Mutating a nanobody against a rhodanese-like domain

The nanobody covers a helical surface of a rhodanese-like domain-containing protein from Bacillota, where aspartates and an arginine lie among nonpolar side chains. All structures and binding effects described here come from computation, and none has been measured.

Target sequence: MNYEVTIEQVLQLSNAIIIDIRSKYKYSLGHIPGAKHVLVDDLLDEPAEHLNYNDTYYLYCEYGAISNRVATTLSRLGYHTYSVKDGYYAYLEHESMI

Starting nanobody: QVQLVETGGGLVQAGGSLRLSCAASGRTIRHDSIAWFRQAPGTEREFVALITYRGSTDYADSVKGRFVISRDNDKNMAYLQMNSLKSEDTAIYYCGAILLPDSEDIYLPEGYDYWGQGTQVTVSS

Folding the sequences together gives this model.
């Protein structure tokens, strides 16, 4: 099962729930608009504190590899989680083309 | 992002013991799989032992029964207890880490995102 989406797909959604799993420092320097920050360890330790089964979440890291593993793991636990392909890097590239 | 530092290497006589430590910083490694690899001069980096993020362990045949890998997530540490050391155990030992691995690549050096600088173990007769 592919748990990956493109940045373009996410930006087309109204009311997408986006989670930035990078460091708090990187989040403070710039993040996808509207994204919430959740540390990867907090998300993995207590997913029910951050996620509910009825919502869909779009996770991103810097380049996509970590968020792909995290989204896949949480999906196997029954959550609706996807990884943004190429992460924050893809967002920055998308913004540079507009 | 995690930084790894190996300690505990040194010179030991054959039959002796050493305990290697892998200290992590930058973030917790409690959801990482951790492995020890070693490299002798003129060889490729070879698998020694692993402990998965779920706590399962595995060992290279050449060290099975002599080495024990463990972890202490509260201290952000992994360990390799090396007993009954032999001259062929002489090598630089490296610890590697990867968050939530999704393949069998954890037996290969390419399966790890982070590495320490290594610690030398020398076993003399």
């Amino acid at each position: 099962m592919n748990y990956e989406v493109t940045i373009e797909q996410v930006l087309q959604l109204s009311n997408a729930i986006i989670i930035d799993i990078r460091s708090k420092y990187k989040y403070s320097l710039g993040h996808i608009p509207g994204a919430k920050h959740v540390l990867v360890d907090d998300l993995l330790d207590e997913p029910a504190e951050h996620l509910n089964y009825n919502d869909t979440y779009y996770l991103y890291c810097e380049y996509g590899a970590i968020s792909n593993r995290v989204a896949t793991t949480l999906s196997r636990l029954g959550y609706h989680t996807y990884s943004v392909k190429d992460g924050y890097y893809a967002y920055l590239e998308h913004e540079s083309m507009i | 992002q995690v930084q790894l530092v190996e300690t505990g290497g040194g010179l030991v006589q054959a039959g002796g013991s050493l305990r290697l430590s892998c200290a992590a910083s930058g973030r917790t490694i409690r959801h990482d799989s951790i492995a020890w690899f070693r490299q002798a001069p003129g060889t490729e980096r070879e698998f020694v032992a692993l402990i998965t993020y779920r706590g399962s362990t595995d060992y290279a045949d050449s060290v099975k029964g002599r080495f024990v890998i463990s972890r202490d997530n509260d201290k952000n540490m992994a360990y390799l207890q090396m007993n009954s050391l032999k001259s062929e155990d002489t090598a630089i030992y490296y610890c590697g880490a990867i968050l939530l691995p999704d393949s069998e690549d954890i037996y290969l050096p390419e399966g790890y995102d982070y590495w320490g600088q290594g610690t030398q173990v020398t076993v003399s007769s």

Residues are numbered sequentially along each chain, without an antibody numbering scheme. At the start, the nanobody's CDR1 loop meets target D41, L44 and D45, while CDR3 meets target L44, R69, V70 and T73. Every mutation is in the nanobody, and each mutant is compared with the parent sequence, the best design up to that point.

1. R30->D + I98->L + L99->F gives a much lower predicted affinity. In the parent, R30 of CDR1 forms a salt bridge with target D45, while in CDR3, I98 rests against target R69 and the L99 backbone hydrogen-bonds to it. The mutant cannot be placed reliably on the target, so its contacts are unknown. An aspartate facing D45 would turn attraction into repulsion, although the CDR3 mutations may also contribute.

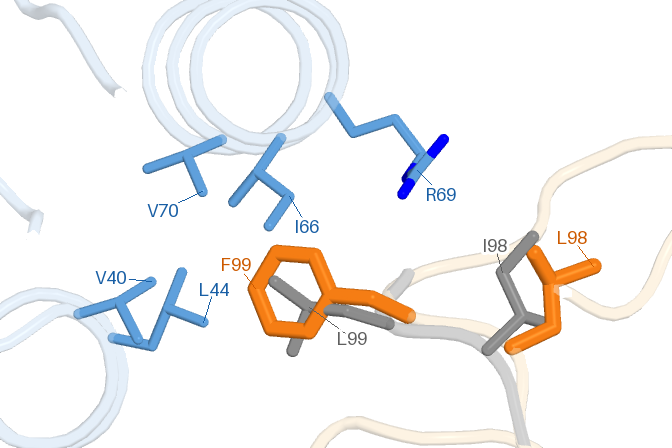
L99->F and I98->L are overlaid on the parent pose near target V40, L44, I66, R69 and V70, with old side chains gray, new ones orange and target residues blue. Only one of the repeated predictions is pictured each time, with dashes for its possible hydrogen bonds; some don't hold up in repeat predictions, and the text doesn't count them.

2. H31->K is predicted to be strongly deleterious. H31 of CDR1 hydrogen-bonds to target D41 and D45 and lies against L44, whereas the lysine mutant has no dependable pose. A positive charge might seem ideal beside these aspartates, but a flexible lysine probably cannot reproduce the packing and hydrogen-bond geometry of the compact ring.

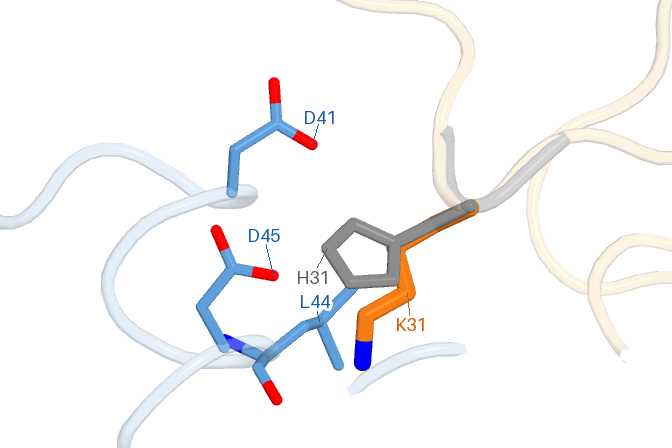
H31->K is overlaid on the parent pose beside target D41, L44 and D45.

3. With I34->M + T52->N + P101->D, predicted affinity is far lower. I34 in CDR1 and T52 in CDR2 make no lasting contact with the target, and P101 in CDR3 only grazes target R69. The mutant's position is uncertain, and the old contacts do not explain the loss. Altered loop shape is one possibility.

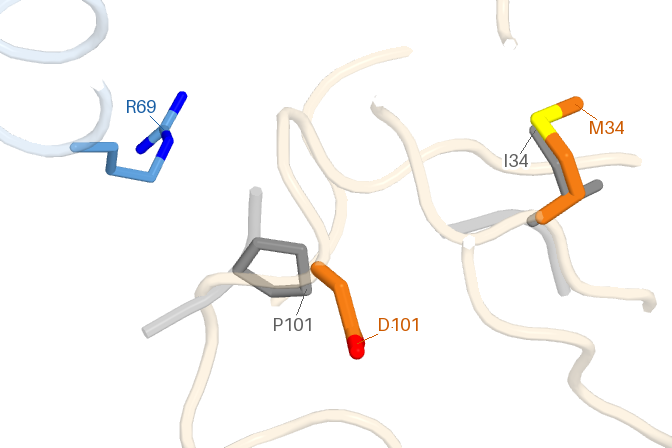
P101->D and I34->M are overlaid on the parent pose, with target R69 drawn.

4. R30->I + L100->F is predicted to be highly deleterious, and no trustworthy complex emerges. Isoleucine cannot keep the salt bridge to target D45. L100 of CDR3 nestles among target L44, R69, V70 and T73, where a phenyl ring may be too large. Either mutation could be responsible.

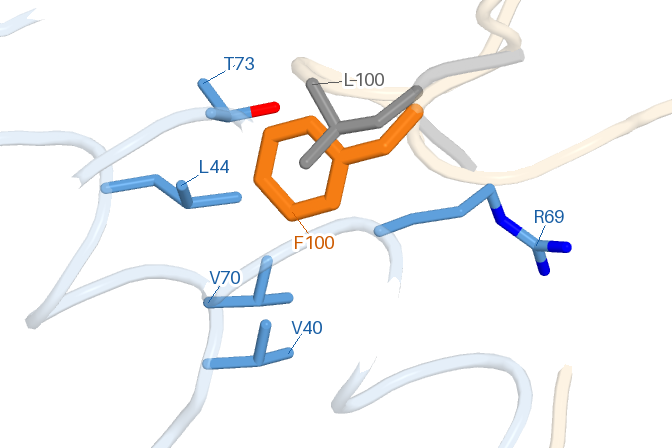
L100->F is overlaid on the parent pose among target V40, L44, R69, V70 and T73.

5. Y53->W + P101->G has a higher predicted affinity. Y53 of CDR2 had no stable contact, but the larger tryptophan reaches target T73, while L100 loses its own contact with that residue. G101, like the proline, only brushes target R69. The added ring surface or a more flexible CDR3 could account for the gain. This mutant becomes the parent sequence.

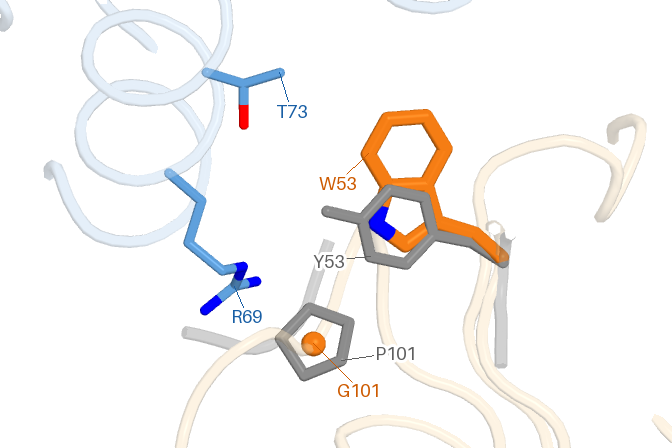
Y53->W and P101->G are shown with target R69 and T73.

6. For T28->K + L99->R + L100->M, predicted affinity is much lower. In the parent, T28 of CDR1 lightly touches target D41, the L99 backbone bonds to R69, and L100 lies against L44, R69 and V70. The mutant has no reliable pose. Arginine at 99 would bring a positive charge close to target R69, a plausible penalty that cannot be separated from the other mutations.

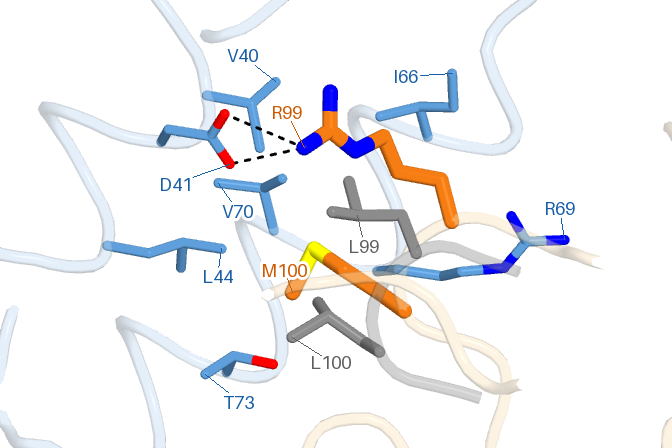
L100->M and L99->R are shown near target V40, D41, L44, I66, R69, V70 and T73.

7. T28->P + R30->W + D102->E is predicted to be severely deleterious, leaving the binding pose unresolved. Tryptophan removes the charge that pairs with target D45, and proline may distort CDR1 beside target D41. D102 of CDR3 only skims target T73, and glutamate keeps its charge on a longer side chain. The individual effects are unknown.

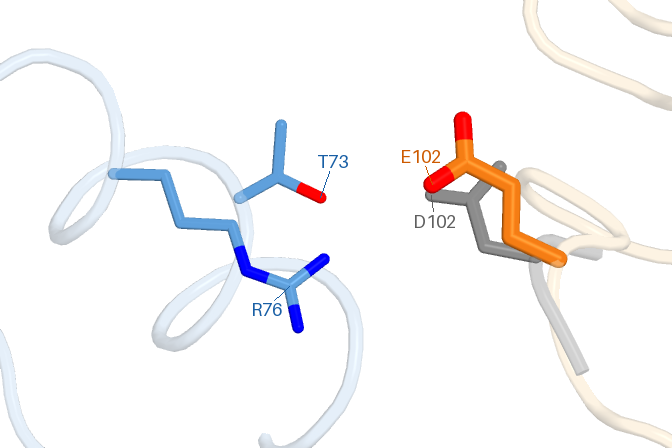
D102->E is overlaid on the parent pose near target T73 and R76.

8. D102->M alone makes predicted affinity far lower, again without a credible pose. The aspartate's marginal contact with target T73 does not explain so large an effect. Its short, polar side chain may help to shape CDR3, which would also fit the result for the glutamate-containing mutant.

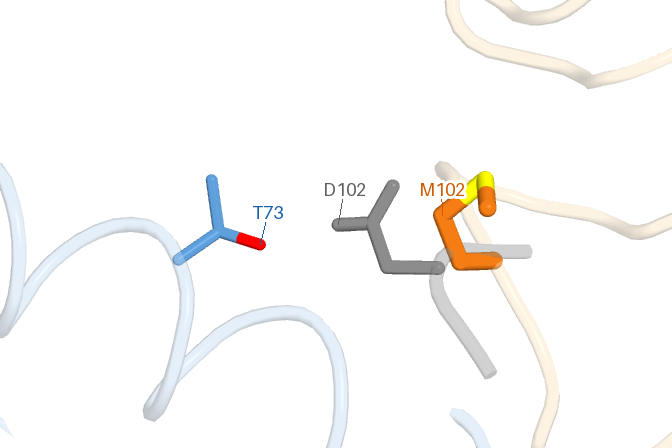
D102->M is overlaid on the parent pose beside target T73.

9. L99->I is predicted to be beneficial. Isoleucine keeps the backbone hydrogen bond to target R69 and adds packing against target V40 and I66, so its branching near the backbone seems to suit this nonpolar patch. Elsewhere, nanobody R27 gains a salt bridge to D41, D113 meets I66, and L100 regains T73 as W53 loses it. A small change in shape thus appears to reseat the wider interface. I99 is carried forward.

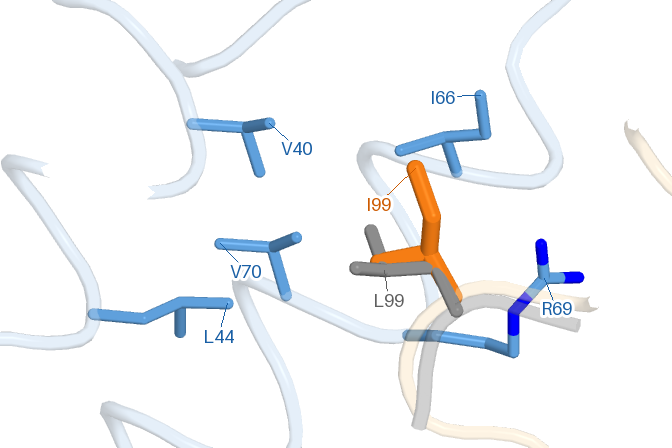
L99->I is shown with target V40, L44, I66, R69 and V70.

10. R30->K + D58->K is predicted to be neutral. Lysine preserves the salt bridge to target D45, suggesting that either basic residue can serve at position 30. Position 58 in CDR2 has no persistent target contact before or after mutation. The parent sequence is kept.

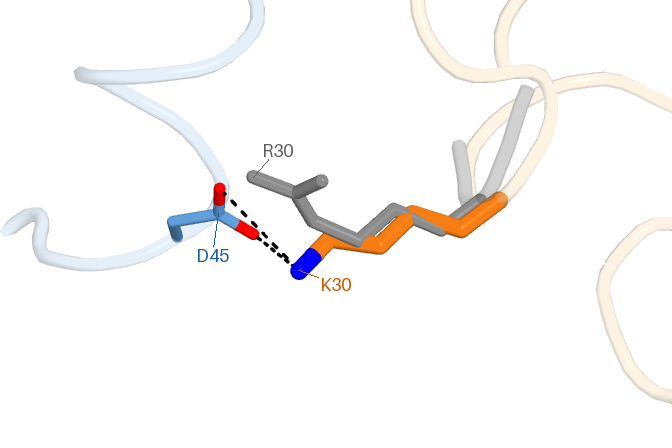
R30->K is shown opposite target D45.

11. Predicted affinity is much lower for R30->F + I98->V + L100->F, which has no convincing pose. Phenylalanine at 30 cannot pair with target D45, valine offers R69 less surface than I98 does, and F100 may crowd the site between L44 and T73. As in mutant 4, F100 comes with loss of the charge at 30, so neither is tested alone.

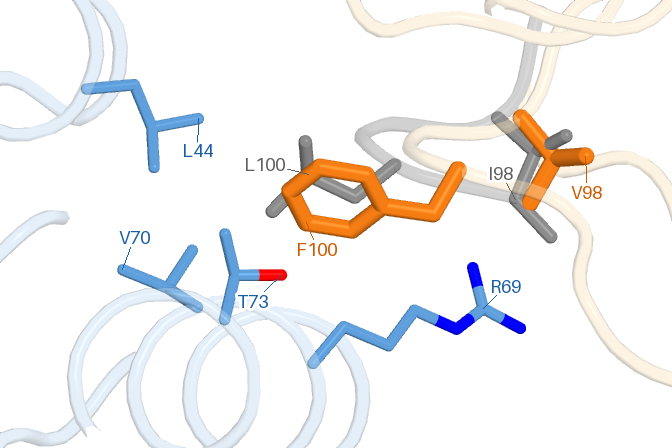
L100->F and I98->V are overlaid on the parent pose near target L44, R69, V70 and T73.

12. R30->K + I106->T + G111->N gives a higher predicted affinity. K30 again holds the salt bridge to target D45, and CDR3 positions 106 and 111 make no sustained target contact in either form. The contacts therefore do not explain the gain. Since mutant 10 also carried K30 and was predicted to be neutral, an indirect effect of the CDR3 mutations is plausible. All three enter the parent sequence.

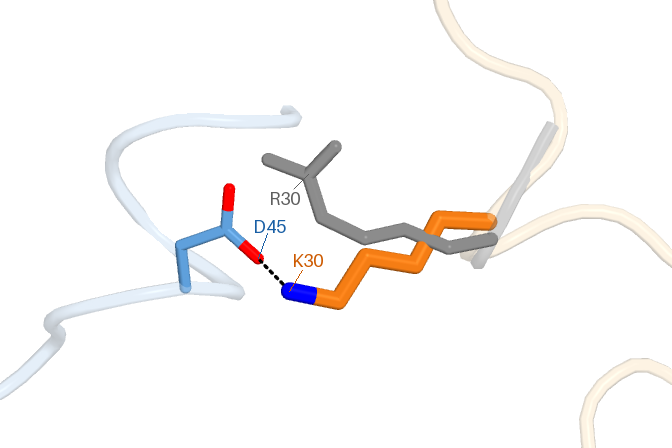
R30->K is shown with target D45.

13. T52->S + L100->N + S103->G is predicted to be beneficial. N100 gives up the leucine's contact with target V70 but still lies against L44, R69 and T73, and its amide can hydrogen-bond, as it now does with T73. W53 also returns to T73. Positions 52 and 103 have no regular target contact before or after. The new bond is a likely contributor, although the smaller residues may help the loops settle. This mutant is the new parent sequence.

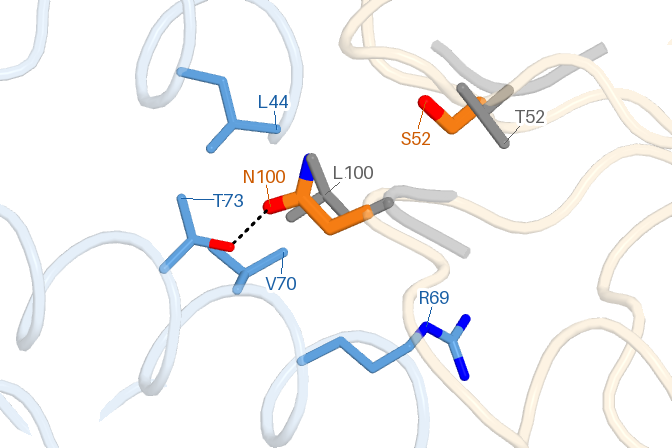
L100->N and T52->S are shown with target L44, R69, V70 and T73.

14. With W53->L, predicted affinity is far lower. The parent's tryptophan lies against target T73, and the leucine mutant cannot be positioned with confidence. Leucine may lack the reach or flat surface of an aromatic ring. Earlier parents held a pose without the T73 contact, using tyrosine or tryptophan, so the ring may also support the loops.

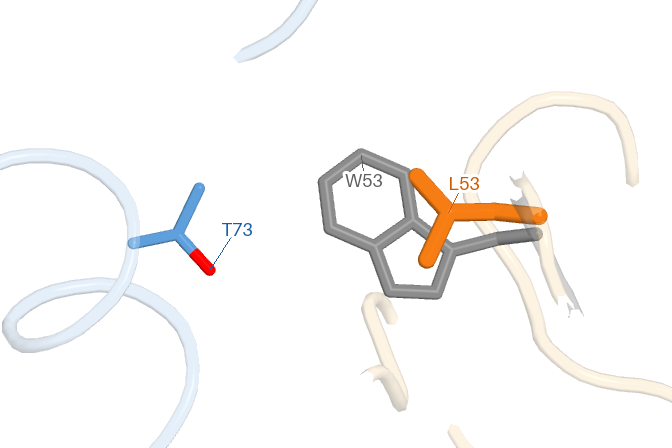
W53->L is overlaid on the parent pose beside target T73.

15. T28->Y + H31->L + G101->Y is predicted to be strongly deleterious and yields no reliable complex. Leucine cannot make the hydrogen bond from H31 to target D45. The tyrosines add bulk where T28 rests on target D41 and G101 grazes R69. Loss of the histidine is a reasonable suspect given mutant 2, but it is not isolated here.

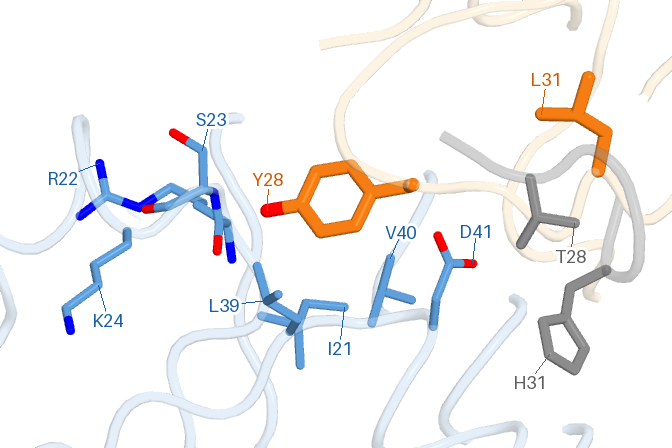
H31->L and T28->Y are overlaid on the parent pose, with target residues including L39, V40 and D41 drawn.

16. R27->Y + H31->Y + G101->A has a much lower predicted affinity and an uncertain pose. Y27 cannot form the arginine's salt bridge to target D41. Y31 keeps a ring but is probably too long for the histidine's place against D41, L44 and D45. Alanine may also restrict CDR3 near R69, and the three effects cannot be separated.

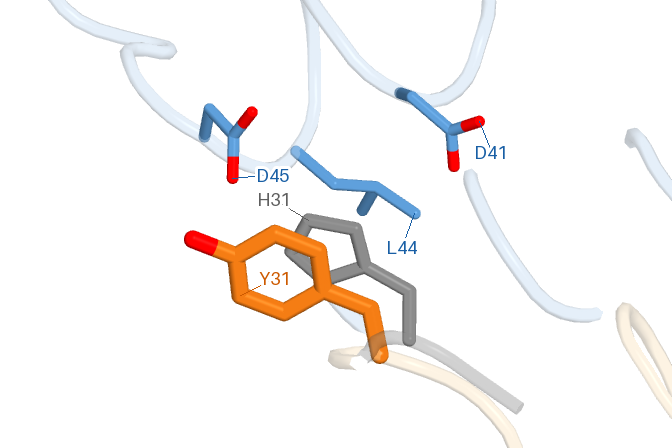
H31->Y is overlaid on the parent pose beside target D41, L44 and D45.

The best design overall is mutant 13, with a much higher predicted affinity than the starting nanobody and a confidently modelled interface. It carries R30->K + T52->S + Y53->W + L99->I + L100->N + P101->G + S103->G + I106->T + G111->N.

Final nanobody: QVQLVETGGGLVQAGGSLRLSCAASGRTIKHDSIAWFRQAPGTEREFVALISWRGSTDYADSVKGRFVISRDNDKNMAYLQMNSLKSEDTAIYYCGAIINGDGEDTYLPENYDYWGQGTQVTVSS

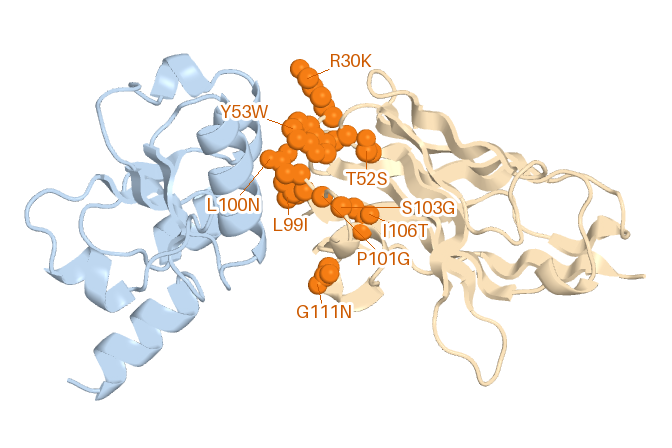
The final complex is shown with the target pale blue, the nanobody pale orange and the side chains that differ from the start as orange spheres.

On this target, the predictions favor a CDR1 that complements the acidic pair: arginine at 27 for target D41, threonine at 28 resting on D41, lysine or arginine at 30 for D45, and histidine at 31 against D41, L44 and D45. In CDR3, they favor isoleucine at 98 against target R69, and isoleucine at 99 against I66 with its backbone bonded to R69. Nanobody D113 supplies the countercharge to R69, although it was never varied. Target T73 is best served by a hydrogen-bonding asparagine at 100 and tryptophan at 53.

Single mutations argue most clearly against lysine at 31, leucine at 53 and methionine at 102, where aspartate is favored despite little contact. Combined mutations suggest, less firmly, avoiding loss of positive charge at 27 or 30, leucine or tyrosine at 31, and larger side chains at 99 and 100.